The target is the PknH-like extracellular domain-containing protein of Mycolicibacterium insubricum.

Target sequence: MAALLPSAAEAADVAHTGPLGAPRTYTTLPAAVAGPSSPACTTTLMVGGGYGNKQTDVRGEAMAEGIGDTPSTVDVAVVRFDDRAGAQTFLDSVTASWAECSGKMITFAGDTVNWVAGPPKMTYGVHTVTRAKEGGQGFGCARAISVHANLVVDVISCNSDRTIVGRRSAQLVSFVLNRI

Starting antibody Fv, with heavy and light chains each numbered sequentially: VH: QVQLQQSDAELVKPGASVKISCKASGYTFIFDFIHWVKQKPEQGLEWIGYIEPLREIIKYNEKFKGKATLTADKSSSTAYMQLNSLTSEDSAVYFCKMKLPSYWGQGTTLTVSS VL: DIVMTQSQKFMSTSLGNRVSVTCKASQNVGNYFAWFQQKPGQSPKTLIYSASTRNSGVPDRFTGSGSGTDFTLTINNVQSEDLAEYFCQQYYSIPYTFGGGTKLEIK

Computed backbone of the complex, before any changes:
Amino acid sequence: MAALLPSAAEAADVAHTGPLGAPRTYTTLPAAVAGPSSPACTTTLMVGGGYGNKQTDVRGEAMAEGIGDTPSTVDVAVVRFDDRAGAQTFLDSVTASWAECSGKMITFAGDTVNWVAGPPKMTYGVHTVTRAKEGGQGFGCARAISVHANLVVDVISCNSDRTIVGRRSAQLVSFVLNRI
Amino acid sequence: QVQLQQSDAELVKPGASVKISCKASGYTFIFDFIHWVKQKPEQGLEWIGYIEPLREIIKYNEKFKGKATLTADKSSSTAYMQLNSLTSEDSAVYFCKMKLPSYWGQGTTLTVSS
Amino acid sequence: DIVMTQSQKFMSTSLGNRVSVTCKASQNVGNYFAWFQQKPGQSPKTLIYSASTRNSGVPDRFTGSGSGTDFTLTINNVQSEDLAEYFCQQYYSIPYTFGGGTKLEIK
Repeated sequence: MAALLPSAAEAADVAHTGPLGAPRTYTTLPAAVAGPSSPACTTTLMVGGGYGNKQTDVRGEAMAEGIGDTPSTVDVAVVRFDDRAGAQTFLDSVTASWAECSGKMITFAGDTVNWVAGPPKMTYGVHTVTRAKEGGQGFGCARAISVHANLVVDVISCNSDRTIVGRRSAQLVSFVLNRI
Repeated sequence: QVQLQQSDAELVKPGASVKISCKASGYTFIFDFIHWVKQKPEQGLEWIGYIEPLREIIKYNEKFKGKATLTADKSSSTAYMQLNSLTSEDSAVYFCKMKLPSYWGQGTTLTVSS
Repeated sequence: DIVMTQSQKFMSTSLGNRVSVTCKASQNVGNYFAWFQQKPGQSPKTLIYSASTRNSGVPDRFTGSGSGTDFTLTINNVQSEDLAEYFCQQYYSIPYTFGGGTKLEIK
């Protein structure tokens, strides 16, 4: 599974970023962020959102551009389930959650800075959702997910130009899928 | 309103360590880069490093590698900077900051004196 | 390291005047450039980022101009609350570096 993850150079080439720093790898899904105003919106926030306890293995990596003090970031994970049905159930649940979150303001109790969720869509044949930071000067992130057999490919990318993040995330998913 | 609240001023002896905290209120900061900056009155401002808490992406100014260690607690929206092997050259005001949106902590004065 | 130079360490002016604070980078930083204001006893505040974009809540009498290596902060119609030190910063590449500062006095 780790061999499916792009190198920094491969990710930069595929996603059309500047040079990326060395990946920070992980084998445990990041803890989901708790407390958004609509629980459905948790699945727009990060890799690791919407998983239960049915995954059997995780290989992931996070990378950031070397340019800028709010650099572009890329998070790529491959998650194994016992079978295709488990992986597909996860995908169906997450995409339904994205549809419920669509167009909503994503708020946290006590916060004065919010996110706005976009509609779920297919980007180059990959399920994607974008969120934009309120007052973030165009900053946004996109999560992209696909299933192949019992594997889930789960990507999020962020950039100061939210119009490119959906394409970036989808292209990284496709890269990983082509290696399976 | 977003506010970055830093821990209180510290007076410490040479050779000790200190851990400065930076707690966000009015904002869940784990999605952002948290930067640390040193200010000495006659020497200006120096960037120490950043941490992105969600993915634990960390970068340091080479000058501060080994001196500073950046960590974060996602559940409490608190970033930390530990400074080791303190000398009088470490006496300064230390700020945390974030860029999007742009906020600075109030600063933490560190005094290293025998 | 990219050296940021503010050649004017001190400036003095009168209310209502126009002043310009300059900053030069030792190499091209594009628009990865910011201006900060620090009032006595306070933490810095971001005035300008991306060389020319005012941060939220910054009066329009503050303007940033320039790109690449030569940058200017212009304060039109100087007010008494503009008594501060002004710092430039590049954030193109690590380590991010600051200018030495320019102290503005208001007579």

All structures and outcomes here are computed predictions, untested by experiment.

## Candidate 1

What happens when heavy Asp32Glu and Leu54Met join light Tyr92Ile and Tyr96Gln? The original heavy residues form a salt bridge with target Lys133 and touch Met46, respectively, while both tyrosines hydrogen-bond to the target's Gly68 backbone.

Prediction: This candidate greatly underperforms the starting design in silico. It cannot be placed reliably on the target, so no contacts explain the loss.

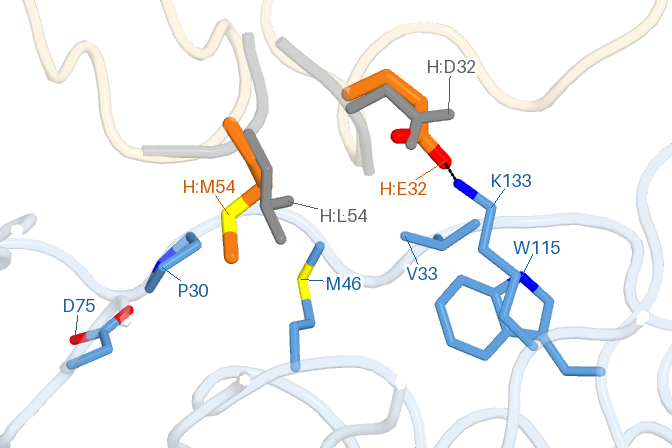
Heavy Leu54Met and Asp32Glu near target Met46 and Lys133, with old side chains gray, new ones orange and target residues blue. In every panel, a dashed line is a polar contact in that particular model; a bond that most other predictions lack is treated as absent in the text.

## Candidate 2

How do heavy Gly26Asn, Arg55Lys and Leu100Ser fare with light Tyr96Asp? In order, the old residues' target partners include Thr112, Thr73, Phe139 and Gly68.

Prediction: The combination underperforms the template, the best design so far. Heavy Lys55 lacks the Thr73 hydrogen bond, heavy Ser100 leaves Phe139, and light Asp96 sits near target Asp69. Lost contacts and repulsion between the aspartates may both contribute.

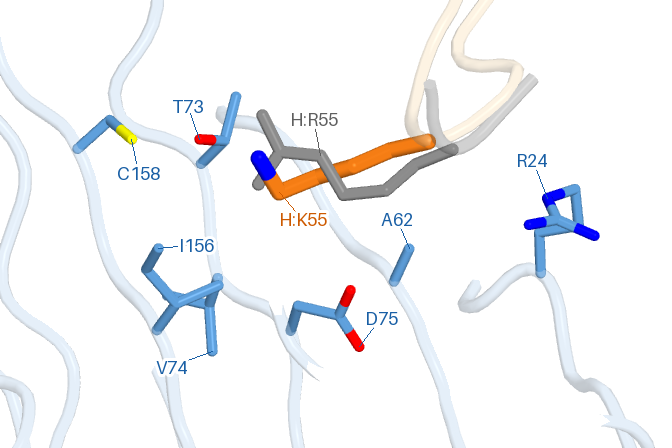
Heavy Arg55Lys beside target Ala62, Thr73 and Asp75.

## Candidate 3

What does heavy Phe31Asp do? The phenylalanine lies against target Val33, Leu45, Phe108, Trp115 and Arg131.

Prediction: It outperforms the template by a wide margin in silico and replaces it. Heavy Asp31 forms a salt bridge with target Arg131 and touches Trp115, Phe139, Cys141 and Cys158, while heavy Ile30 picks up target Phe108 and Trp115. The loop probably benefits from pairing a charge while still covering the hydrophobic patch.

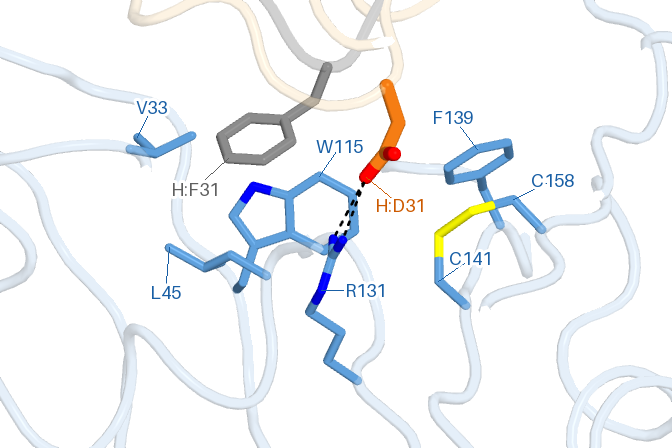
Heavy Phe31Asp among target Trp115, Arg131 and Phe139.

## Candidate 4

What follows from heavy Pro101Arg, where the proline only grazes target Val113 and Lys133?

Prediction: The candidate underperforms badly. Arginine contacts Val113, but heavy Leu100 loses its backbone hydrogen bond to Lys133. Proline's rigid ring may matter mainly for holding the loop in shape.

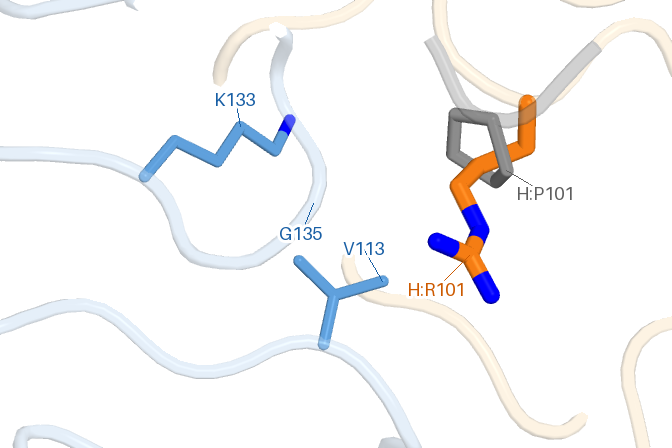
Heavy Pro101Arg near target Val113 and Lys133.

## Candidate 5

How does heavy Leu100Gly compare? The leucine rests on target Phe139, and its backbone hydrogen-bonds to Lys133.

Prediction: Glycine underperforms leucine in silico. The backbone bond survives, but the Phe139 contact disappears, suggesting that hydrophobic bulk is useful here.

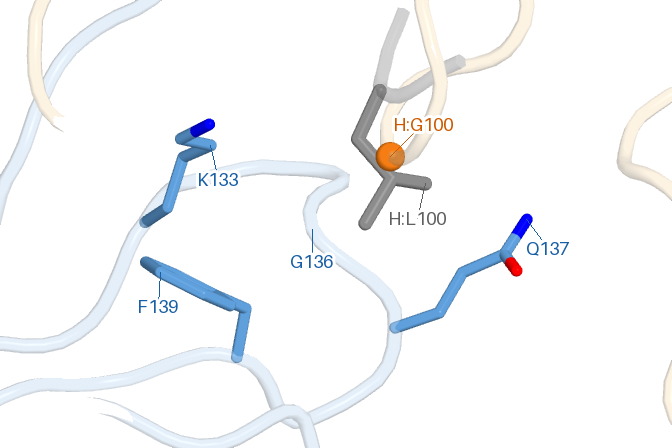
Heavy Leu100Gly with target Lys133 and Phe139.

## Candidate 6

What about heavy Tyr27Phe? The tyrosine touches target Val113, hydrogen-bonds to Lys133 and uses its backbone to bond with Asp111.

Prediction: The two perform about equally, and the template stays. Phenylalanine keeps the Asp111 and Val113 contacts but loses Lys133, so the hydroxyl appears dispensable.

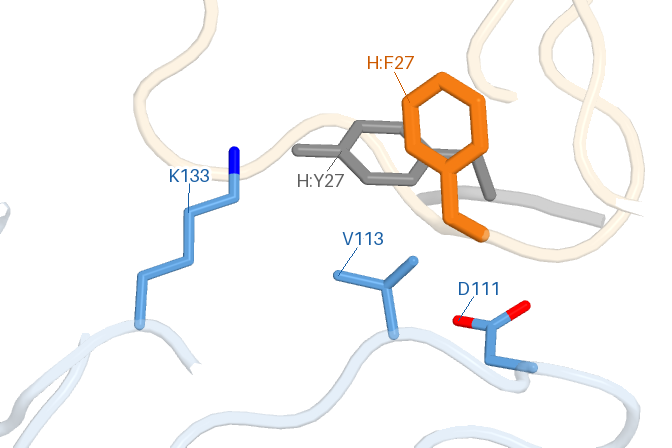
Heavy Tyr27Phe beside target Asp111, Val113 and Lys133.

## Candidate 7

What is the effect of heavy Arg55Asn, where the arginine lies along target Ala62 and Thr73?

Prediction: In silico, this mutation underperforms. Asparagine retains Ala62 and makes a backbone hydrogen bond to target Arg24, but no longer reaches Thr73. A long, positive side chain may better suit this surface near target Asp75.

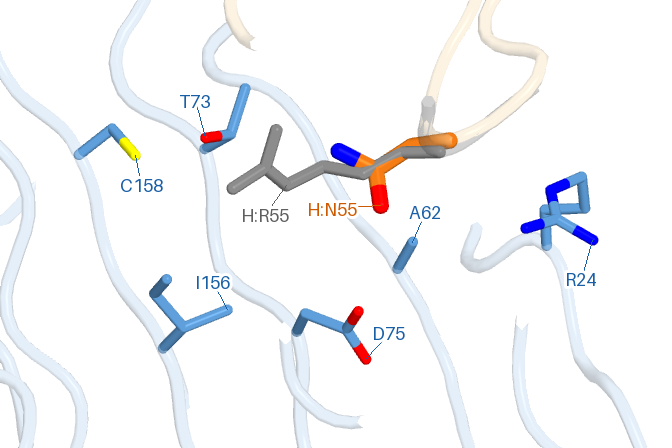
Heavy Arg55Asn near target Arg24, Ala62, Thr73 and Asp75.

## Candidate 8

How does light Tyr96Gly fare? The tyrosine covers target Gly68 and Asp69 and hydrogen-bonds to the Gly68 backbone.

Prediction: It underperforms the template. Glycine makes no lasting target contact, and light Tyr32 loses target Ile67. The large side chain probably helps seat this target loop against the light chain.

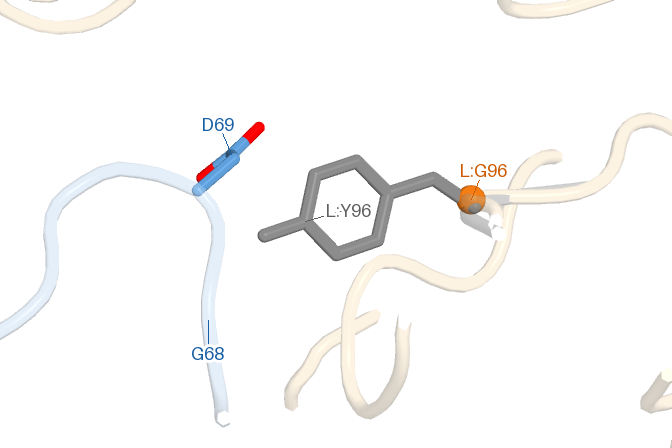
Light Tyr96Gly with target Gly68 and Asp69.

## Candidate 9

What does light Tyr91Phe change? This tyrosine touches target Asp69 and shares a backbone-to-backbone hydrogen bond with Gly68.

Prediction: Phenylalanine outperforms tyrosine in silico and enters the template. It keeps both interactions and also settles against Gly68, although light Tyr92 loses its own bond to that residue. Removing the hydroxyl may let the ring fit more closely, but these mixed changes explain the gain only partly.

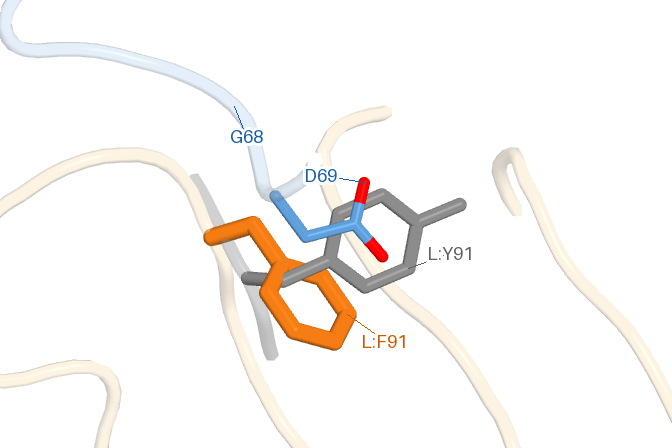
Light Tyr91Phe beside target Gly68 and Asp69.

## Candidate 10

What if heavy Ile30Tyr, Asp31Gln and Phe33Tyr accompany light Tyr92Gly? On the target, the isoleucine touches Phe108 and Trp115, the aspartate pairs with Arg131, the phenylalanine meets Thr70, Pro71 and Thr73, and the tyrosine covers Ile67.

Prediction: Together they underperform by a large margin. Both new tyrosines gain hydrogen bonds, but heavy Gln31 trades the salt bridge for a hydrogen bond and light Gly92 scarcely reaches Ile67. Those losses are plausible causes, though neither is isolated.

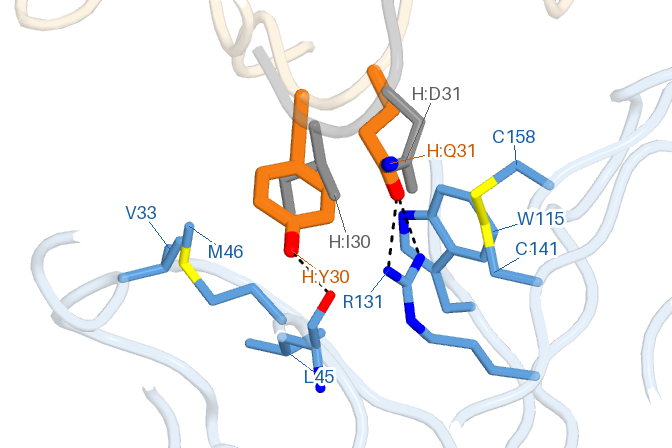
Heavy Ile30Tyr and Asp31Gln among target Leu45, Trp115 and Arg131.

## Candidate 11

What does heavy Asp31Arg do alone? Besides pairing with target Arg131, the aspartate touches Trp115, Phe139 and Cys141.

Prediction: The charge reversal greatly underperforms in silico. The new arginine contacts target Phe139 and Cys158, but the salt bridge is gone, supporting the idea that this site prefers a negative charge.

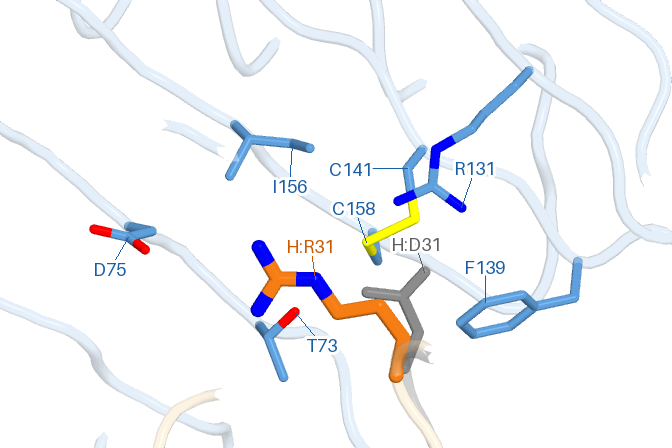
Heavy Asp31Arg near target Arg131, Phe139 and Cys158.

## Candidate 12

How does heavy Lys59Met compare, where the lysine just brushes target Gly21 and Ala22?

Prediction: It comes out roughly level and is not kept. Methionine finds no consistent partner, suggesting that this position contributes little in this template.

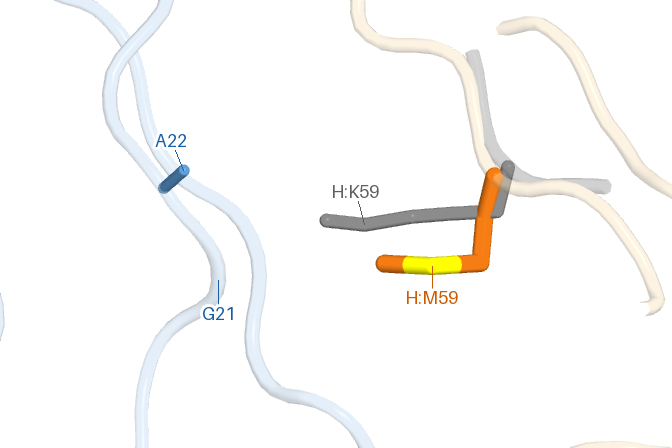
Heavy Lys59Met with target Gly21 and Ala22.

## Candidate 13

What comes of heavy Tyr27Met, Leu54Thr and Arg55Gln plus light Phe91His? The old residues' target partners include Val113, Met46, Ala62 and Gly68, respectively.

Prediction: This set underperforms severely, and no dependable arrangement of the complex emerges. Disturbing several patches at once may be responsible, but no single mutation can be blamed.

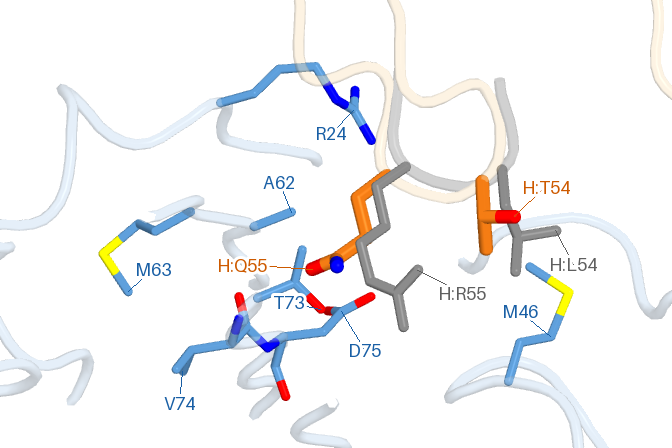
Heavy Arg55Gln and Leu54Thr, overlaid on the template's pose, near target Met46, Ala62 and Thr73.

## Candidate 14

What happens with heavy Ile30Leu, where the isoleucine leans on target Phe108 and Trp115?

Prediction: Performance in silico is essentially unchanged, so isoleucine stays. Leucine keeps Trp115 and exchanges Phe108 for target Val33, Leu45 and Arg131. The patch seems to accept either hydrophobic shape.

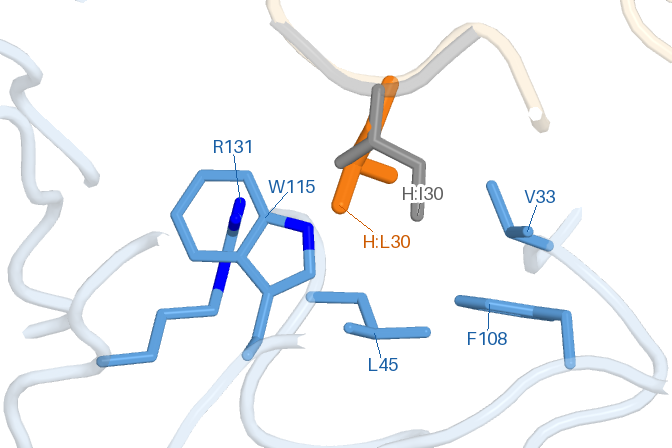
Heavy Ile30Leu among target Val33, Leu45, Phe108 and Trp115.

## Candidate 15

What about heavy Asp32Asn? The aspartate forms a salt bridge with target Lys133.

Prediction: Asparagine underperforms, keeping only a faint contact with Lys133. Since the two side chains are similar in size, the missing charge is the likely reason.

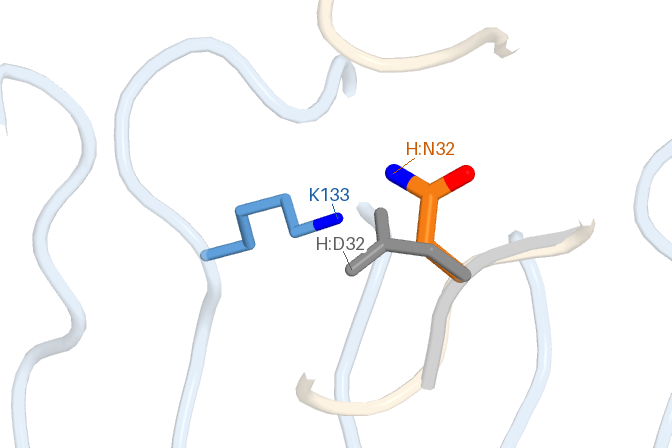
Heavy Asp32Asn beside target Lys133.

## Candidate 16

How do heavy Gly26Tyr, Ile57Leu and Lys99Ser fare with light Ser52Thr? On the target, the glycine hydrogen-bonds to Thr112, the isoleucine touches Ala62 through Ala64, and the lysine pairs with Asp69. The light serine has no regular partner.

Prediction: This candidate outperforms the template in silico and succeeds it. Heavy Tyr26 keeps the backbone bonds, and heavy Leu57 adds target Thr73. Heavy Ser99 hydrogen-bonds to target Thr70 and the Asp69 backbone, while heavy Lys97 takes over the salt bridge. Light Thr52 still lacks a partner. The richer polar network may help, but the mutations' effects cannot be separated.

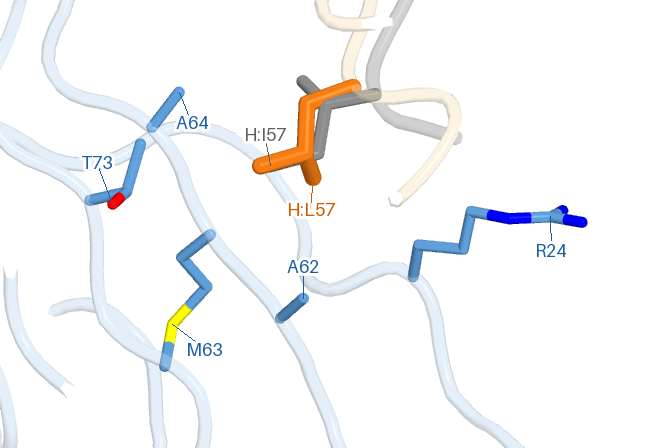
Heavy Ile57Leu near target Ala62, Met63, Ala64 and Thr73.

## What does this target want from a binder?

The best design carries heavy Gly26Tyr, Phe31Asp, Ile57Leu and Lys99Ser with light Ser52Thr and Tyr91Phe, and far outperforms the start in silico.

Its sequence: VH: QVQLQQSDAELVKPGASVKISCKASYYTFIDDFIHWVKQKPEQGLEWIGYIEPLRELIKYNEKFKGKATLTADKSSSTAYMQLNSLTSEDSAVYFCKMSLPSYWGQGTTLTVSS VL: DIVMTQSQKFMSTSLGNRVSVTCKASQNVGNYFAWFQQKPGQSPKTLIYSATTRNSGVPDRFTGSGSGTDFTLTINNVQSEDLAEYFCQQFYSIPYTFGGGTKLEIK

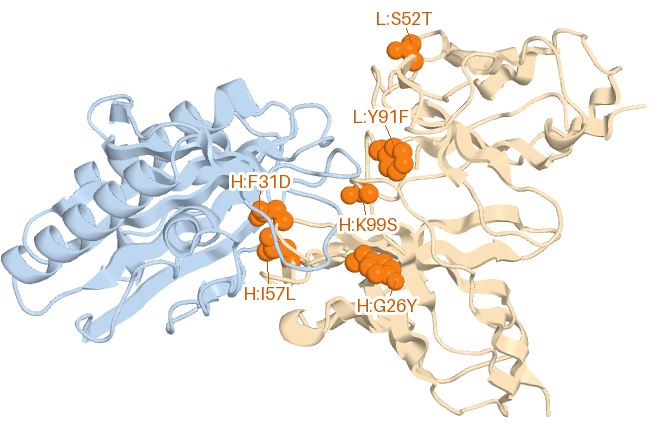
The whole final complex, with the target pale blue, the binder pale orange and side chains that differ from the start as orange spheres.

The predictions most clearly favor matched charges: aspartates at heavy 31 and 32, facing target Arg131 and Lys133. Around them, they favor isoleucine or leucine at heavy 30 against target Trp115, leucine at heavy 100 against Phe139, proline at heavy 101 and arginine at heavy 55 near target Asp75. Heavy 27 accepts tyrosine or phenylalanine.

At the target's Gly68 and Asp69, the modelled preference is for phenylalanine at light 91 and tyrosine at light 96, with heavy Lys97 and Ser99 supplying polar partners in the best design.

The predictions argue against neutralizing either heavy aspartate, putting arginine at heavy 31 or 101, shortening heavy 55, or reducing heavy 100 or light 96 to glycine. An acidic residue beside target Asp69 also looks unfavorable, though it appears only alongside other mutations.